# Mutations in a minibinder against a Paenibacillus ADP-ribosylglycohydrolase family protein

The binder covers a largely helical surface of an ADP-ribosylglycohydrolase family protein from Paenibacillus alginolyticus. Aliphatic and aromatic side chains make up much of this surface, with histidines, an asparagine and exposed backbone offering hydrogen bonds. The 86-residue minibinder meets it mainly through its first two helices.

Target sequence, possibly one domain of the protein: MAWREASNSHVKNGIYGEMCVSAMMAAAAVTADIETIVIAGLTEIPEKSRLAEDIYRIIAWKKETISWEDAIDRIHQQYDEESPLHWCHTNANAMIVALGFLFEINP

Starting binder: MPQENKNRLVRVLRLQIEASKYYRKRIRALPSFKGFVRSARGALGEYLRVARLAGDPRFDELVEEFERLVEEMERDVEERERRARQ

Predicted starting complex, target first:
């Protein structure tokens, strides 16, 4: 059933998000190299997963020198266009952690 | 843990808090908000683990702030579900 598969995907994406965050935090405890930290998170999740795709987008957006607020707006807008009522918001915390390592927040 | 790592973790958690407040405003009315809040609780668990390694009072304060935010969001979810039952 399509809704059951989407629900199961939602649960699996939640687990991948937790694994990704755990790996980034573990790496951050032992290295200051941002690339190594973010790669540690990426290696814990499927290469072709939606979460991996979203983290690569955050990396690309960092290269465009947009603000973290703009990056969050793009994430929200993209999820609304594709799946406003679906699991996509479950990945947002992993992406926010990745943003935190890649972007600087101004005081 | 080296000071550079501690400083970076403080910045990451500050961004986590502000980004979570920002995102909450956009999705708090959506059915998917519950999923976001659940994953935020998971992230808090990871920050608590790394806080023990860092031993940094600045980071400890921010973890407490993030915990309060997660609790607020959990109350939002509970209230939304209560109203949906009426």
């Amino acid at each position: 059933m399509a809704w059951r598969e989407a629900s199961n995907s939602h649960v699996k994406n939640g687990i991948y998000g937790e694994m990704c965050v755990s790996a980034m935090m573990a790496a951050a405890a032992v290295t200051a190299d941002i690339e190594t930290i973010v790669i540690a998170g990426l290696t814990e999740i499927p290469e072709k997963s939606r979460l991996a795709e979203d983290i690569y987008r955050i990396i690309a957006w960092k290269k465009e020198t947009i603000s973290w607020e703009d990056a969050i707006d793009r994430i929200h807008q993209q999820y609304d266009e594709e799946s406003p009522l679906h699991w996509c918001h479950t990945n947002a915390n992993a992406m926010i952690v990745a943003l935190g390592f890649l972007f600087e927040i101004n005081p | 843990m080296p000071q550079e790592n501690k400083n970076r973790l403080v910045r990451v958690l500050r961004l986590q808090i502000e980004a979570s407040k920002y995102y909450r405003k956009r999705i708090r009315a959506l059915p998917s908000f519950k999923g976001f809040v659940r994953s935020a609780r998971g992230a808090l668990g990871e920050y608590l683990r790394v806080a023990r390694l860092a031993g940094d009072p600045r980071f400890d304060e921010l973890v407490e702030e993030f915990e309060r935010l997660v609790e607020e969001m959990e109350r939002d979810v509970e209230e939304r579900e209560r109203r949906a039952r009426q």

All structures and binding effects described here are computed, not measured. Every mutation is in the binder, and each mutant is built on and compared with the template, the best design up to that point.

## F36M

The F36M mutant scores below the template. In helix 2, F36 lies against target A92, N93 and I96, and its backbone hydrogen-bonds to N93. Methionine gives these up and touches target H89 instead, suggesting that a flexible chain is a poor substitute for a broad ring here.

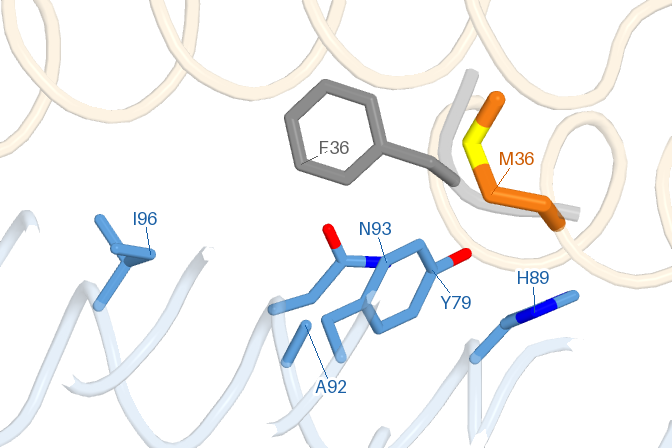
F36M near target H89, A92, N93 and I96, with the old side chain gray, the new one orange and target residues blue. Here and below, any dashes link polar atoms that lie close in one sampled model; the discussion ignores those that don't recur across predictions.

## F36K

Predicted affinity decreases with F36K. Lysine likewise trades the ring's contacts for target H89, and the binder moves on the surface. A charge may be unwelcome here, but the loss of the ring is the simpler explanation for both mutants.

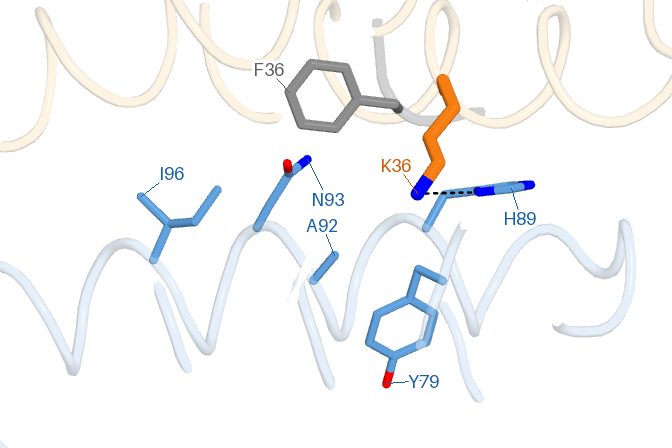
F36K beside target H89, A92, N93 and I96.

## V12I and S32N

Together, V12I and S32N leave the ranking about the same. In helix 1, isoleucine keeps valine's contacts with target G100 and F101 and adds V97. In helix 2, N32 touches target H86 and hydrogen-bonds to H89, which serine only rested against. The binder repositions and L15 loses target L99 and G100, perhaps offsetting the gains. Neither mutation is retained.

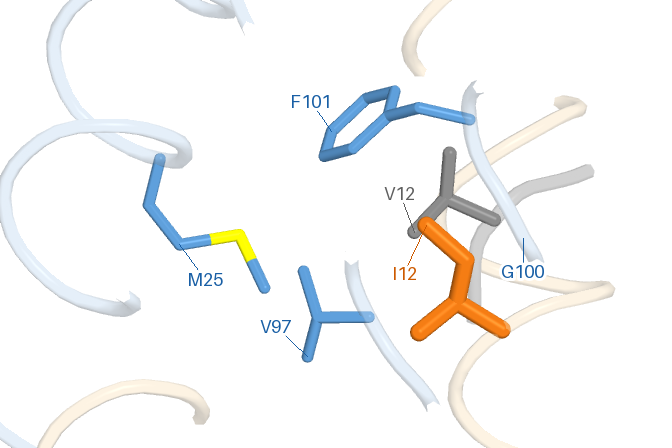
V12I with target V97, G100 and F101.

## R8Y and E46A

The combination of R8Y and E46A is computed to be unfavorable. R8, in helix 1, hydrogen-bonds to the backbone of target A32 and touches I34 and F101, whereas tyrosine keeps only I34. In helix 2, alanine loses glutamate's hydrogen bond to target S22 and only grazes V21 and M25. This mutant alone cannot apportion the cost.

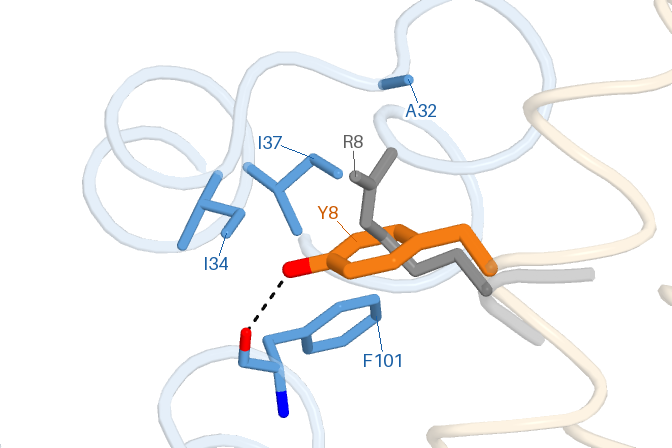
R8Y among target A32, I34 and F101.

## L15F and Q16H

With L15F and Q16H, both in helix 1, the design ranks better and becomes the template. F15 retains leucine's contacts with target W68, L99, G100 and I105 and adds I96. H16 preserves glutamine's hydrogen bond to target N93 and its contact with I96, while also resting against N93. The rings plausibly fill this mostly nonpolar surface more completely, though neither can be credited separately.

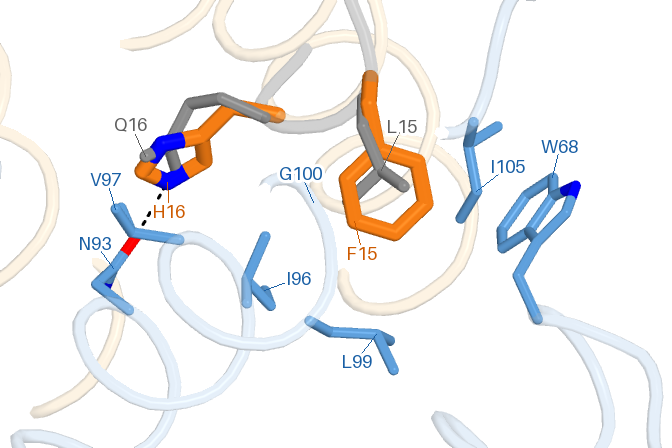
L15F and Q16H facing target W68, N93, I96, L99, G100 and I105.

## R8L

R8L scores level with the template and is set aside. Leucine cannot hydrogen-bond to the backbone of target A32, but it stays against A32 and F101 and reaches I34. Either the bond contributes little or the nonpolar contact compensates.

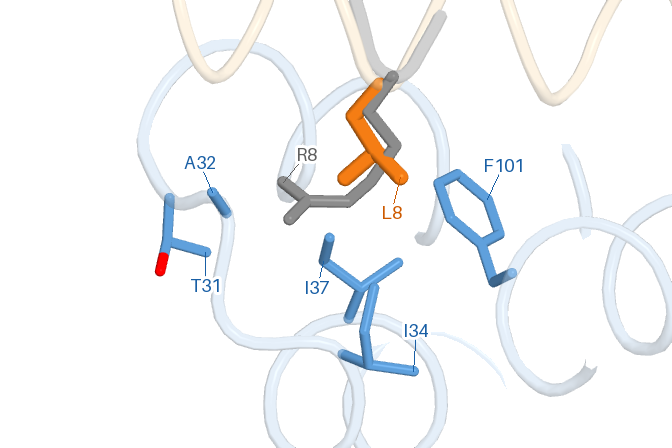
R8L near target A32, I34 and F101.

## N5V and G35L

Predicted affinity holds steady with N5V and G35L, so the template stays. In helix 1, valine exchanges asparagine's hydrogen bonds to the backbone of target A28 and A29 for simple contact with A29. In helix 2, leucine reaches target H10 and W87, where glycine only skimmed H89 and T90. The effects may be small or may cancel.

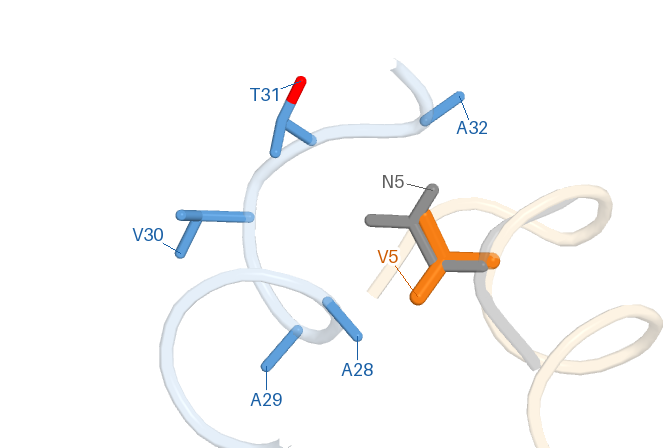
N5V alongside target A28 and A29.

## E18N and R38M

The mutant carrying E18N and R38M ranks about the same and is not kept. Binder position 18, in helix 1, only brushes target W68 with either side chain. Position 38, in helix 2, has no lasting target contact before or after. Both charges appear peripheral to the interface.

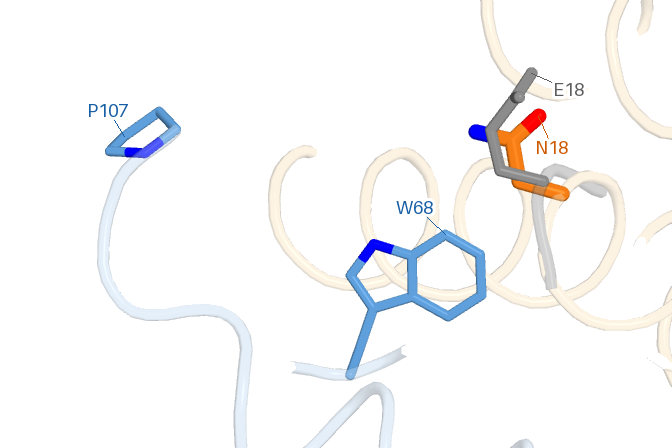
E18N near target W68 and P107.

## M1I and R8E

By the model, M1I with R8E is about as likely to bind as the template, which stands. The N-terminal isoleucine touches target A29 as methionine does. E8 loses the hydrogen bond to target A32 and the contact with F101, while binder R11 gains a hydrogen bond to the backbone of target I105. Even a charge reversal at position 8 seems tolerable in this pairing.

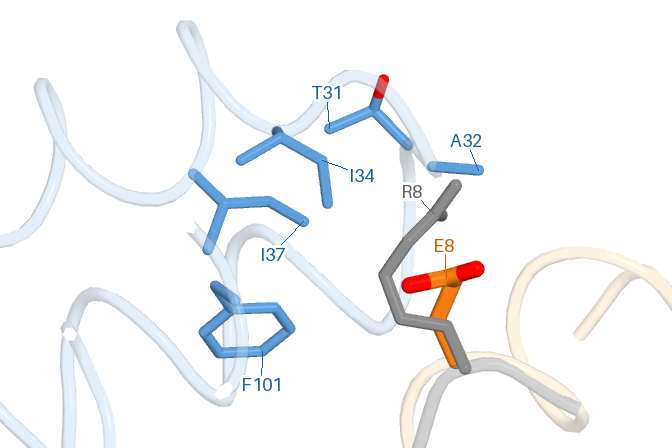
R8E with target A32, I34 and F101.

## Y22F and R38K

Y22F and R38K make no appreciable difference to the ranking and are dropped. In helix 1, Y22 touches target W68, E69, I72 and D73 and hydrogen-bonds to D73. Phenylalanine, lacking the hydroxyl, keeps only I72, while position 38 remains away from the target. The bond to D73 therefore looks dispensable.

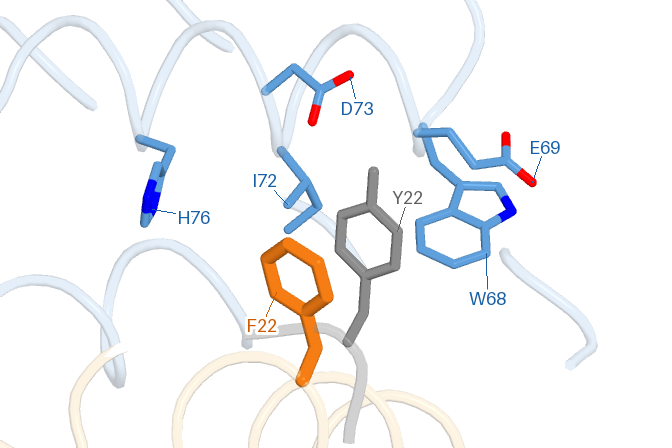
Y22F beside target W68, E69, I72 and D73.

## V50Y

V50Y is computed to be neutral, leaving the template unchanged. Valine in helix 2 is marginally within reach of target M25 and A29, and tyrosine settles against M25. The contacts do not explain why this closer fit brings no gain.

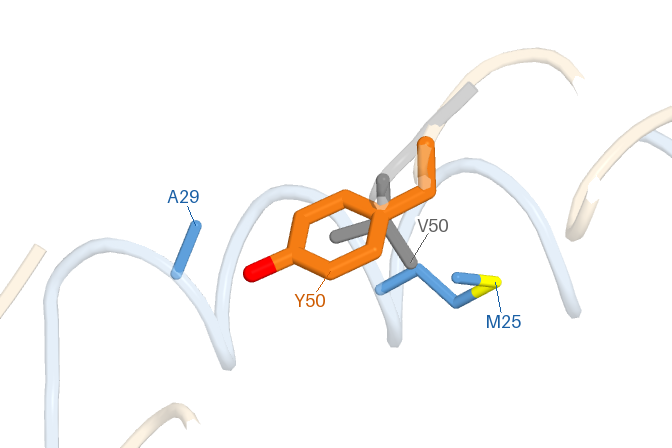
V50Y near target M25 and A29.

## N5M and Y23S

N5M with Y23S scores about even with the template and is not adopted. Methionine replaces the hydrogen bonds to target A28 and A29 with contacts to V30 and T31. In helix 1, Y23 spans target H76, H89 and A92 and hydrogen-bonds to H89, whereas serine touches and bonds to H76 alone. Binder F36 also gains target H76, which may help offset the missing ring.

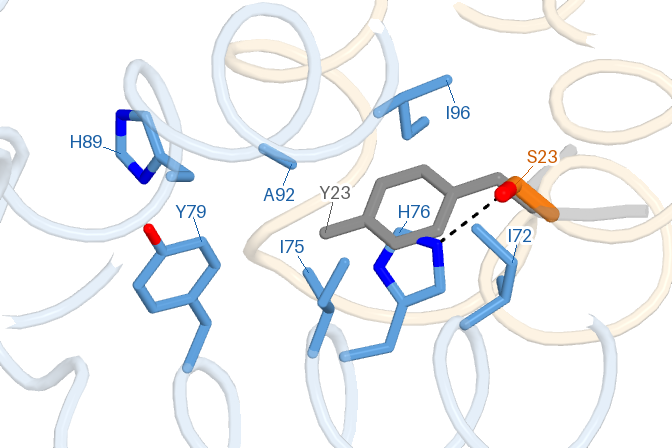
Y23S with target H76, H89 and A92.

## F15I and F36T

Predicted affinity decreases sharply with F15I and F36T. Of the target patch beneath F15, isoleucine retains only W68. Threonine hydrogen-bonds through backbone atoms to target H89 and N93 but loses the ring's packing across H89, A92, N93 and I96. These short, branched side chains probably leave both sites underfilled, in shares that cannot be separated.

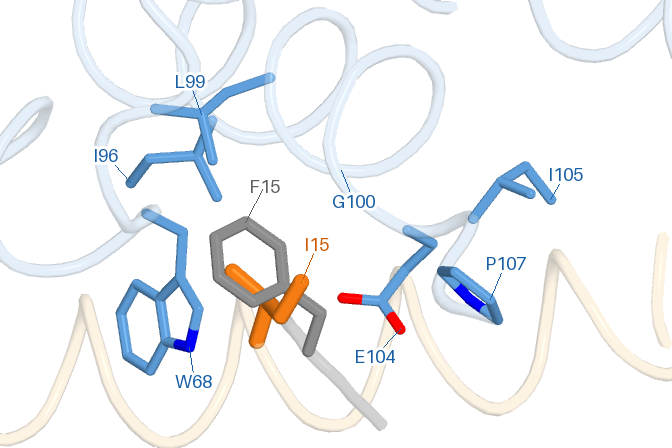
F15I facing target W68, I96, L99, G100 and I105.

## E46A

On its own, E46A scores above the template and is carried forward. Alanine gives up the hydrogen bond to target S22 but keeps contact with V21 and S22 and adds M25, which binder V50 now also meets. A small nonpolar group may suit this patch better than a carboxylate. The result points to R8Y as the liability in the earlier pair, although the template has since changed.

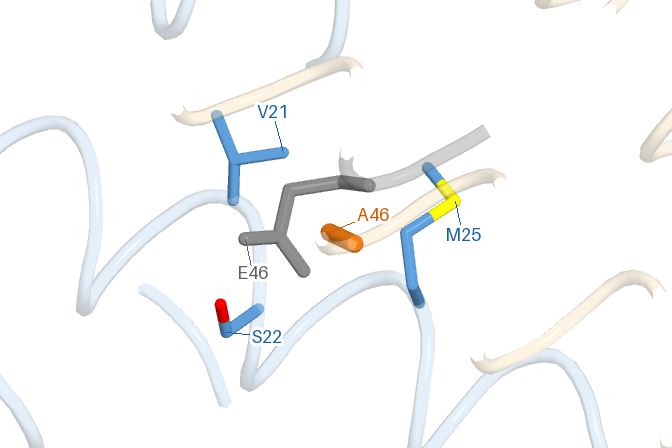
E46A against target V21, S22 and M25.

## E4R and P31D

The ranking is essentially unmoved by E4R and P31D, and neither is kept. Position 4, in helix 1, touches target A32 with either charge. Position 31, in helix 2, makes no persistent target contact as proline or aspartate. Binder S32 loses a hydrogen bond to target H89 without evident cost.

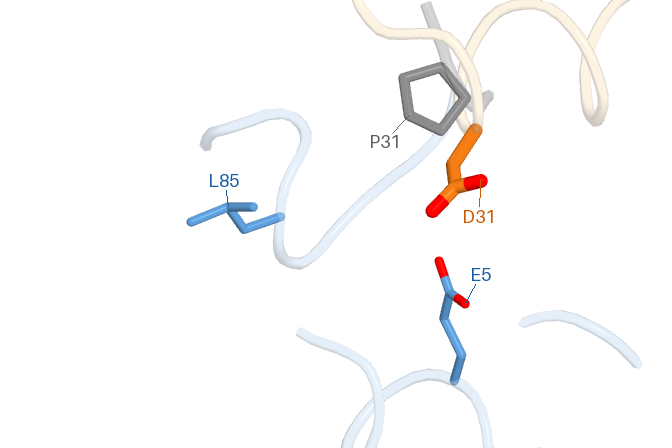
P31D with target E5 and L85.

## N7D and R26N

By the model, the mutant with N7D and R26N is more likely to bind, and it becomes the template. Both positions lie in helix 1. Position 7 has no stable target contact either way, and N26 gives up arginine's contact with target H76 and its salt bridge to D80. The contacts do not explain the gain, and neither mutation is tested alone.

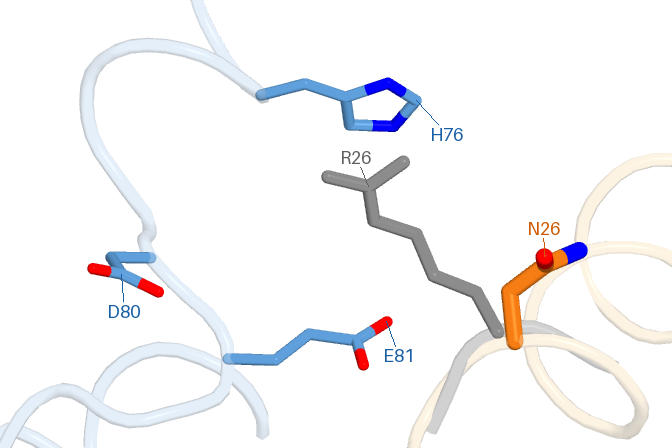
R26N near target H76 and D80.

## F15G and I27A

F15G with I27A ranks far worse than the template. F15 here spans target W68, I72, I96, L99, G100, I105 and P107, whereas glycine scarcely reaches W68 and I105 and may also destabilize the helix. In the loop after helix 1, alanine loses isoleucine's contact with target H89. The emptied site at position 15 is the likelier cause, though both mutations remove nonpolar surface.

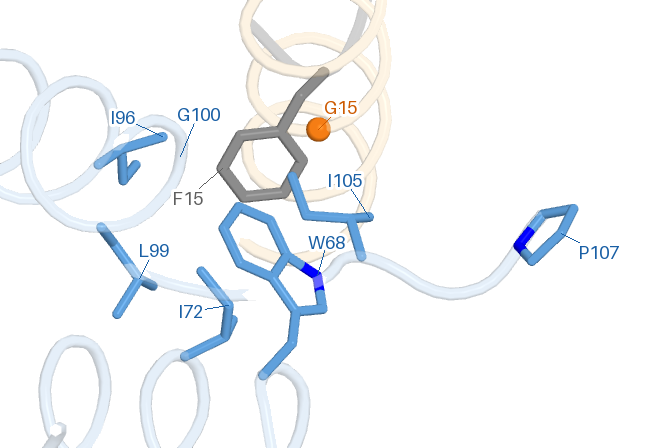
F15G over target W68, I72, I96, L99, G100, I105 and P107.

## V12H and F15M

Combining V12H and F15M is computed to be unfavorable. Histidine keeps valine's contacts with target V97, G100 and F101 and adds a hydrogen bond to the V97 backbone. Methionine holds target W68, I96, L99 and I105 but loses I72, G100 and P107. Thinner coverage at position 15, a polar ring in a nonpolar site, or both may be responsible.

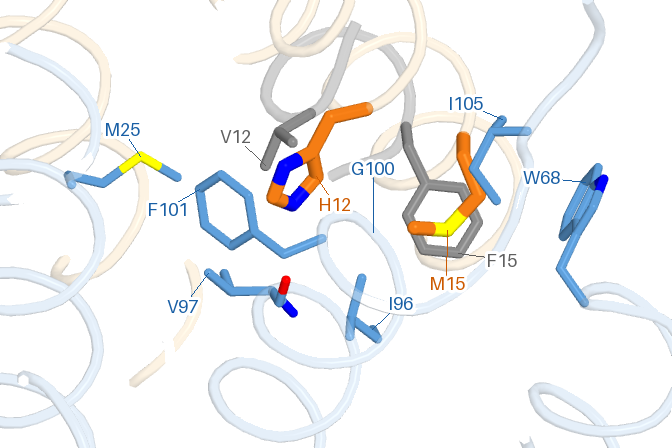
F15M and V12H among target W68, I96, V97, G100, F101 and I105.

## H16Y and G42P

The mutant with H16Y and G42P scores far below the template. Tyrosine keeps histidine's interactions with target N93 and I96 and adds V97, while proline presses against target E18, which glycine only grazes. Elsewhere, binder F15 loses target I72, and binder A19 loses target I96. Proline may distort helix 2, or the larger ring may displace helix 1, and the pair cannot distinguish these possibilities.

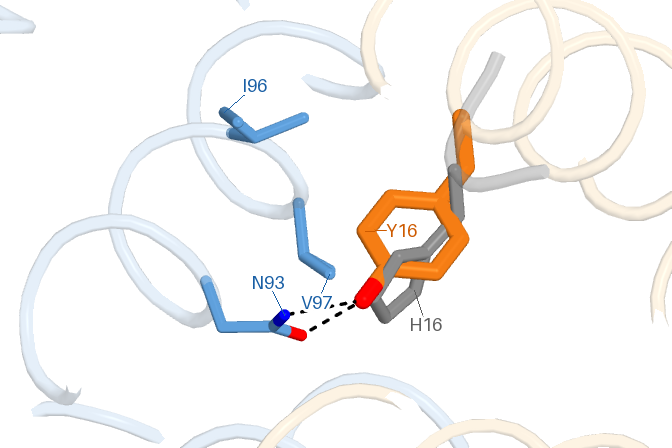
H16Y beside target N93, I96 and V97.

## The final design

The best design overall carries N7D, L15F, H16 from Q16H, R26N and E46A. It ranks far better than the starting binder, and its interface is predicted with confidence.

Final binder: MPQENKDRLVRVLRFHIEASKYYRKNIRALPSFKGFVRSARGALGAYLRVARLAGDPRFDELVEEFERLVEEMERDVEERERRARQ

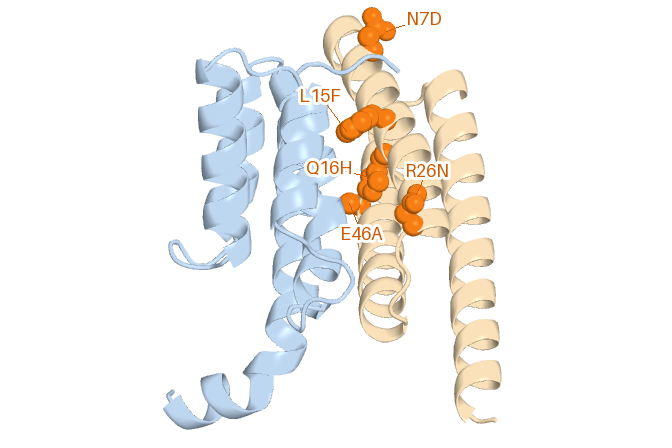
The final complex, with the target pale blue, the binder pale orange and side chains that differ from the start as orange spheres.

## What the target favors in a binder

The predictions favor phenylalanine at two binder positions: 15, on the nonpolar patch around target W68, I96, L99 and I105, and 36, across target H89, A92 and N93. Every mutant that removes either ring ranks worse, although only position 36 is tested alone. Between them, histidine at 16 hydrogen-bonds to target N93, as does binder S39. Position 12 accepts valine or isoleucine against target G100 and F101, and position 46 favors alanine over glutamate beside target V21, S22 and M25.

The margins appear more permissive. The hydrogen bonds from binder positions 5, 8, 22 and 23 can each be lost or replaced in mutants with no net predicted cost, and N7D with R26N is favored despite removing a salt bridge. The predictions argue against flexible or short replacements for the two phenylalanines, against H16Y combined with proline at 42, and, less directly, against tyrosine at 8.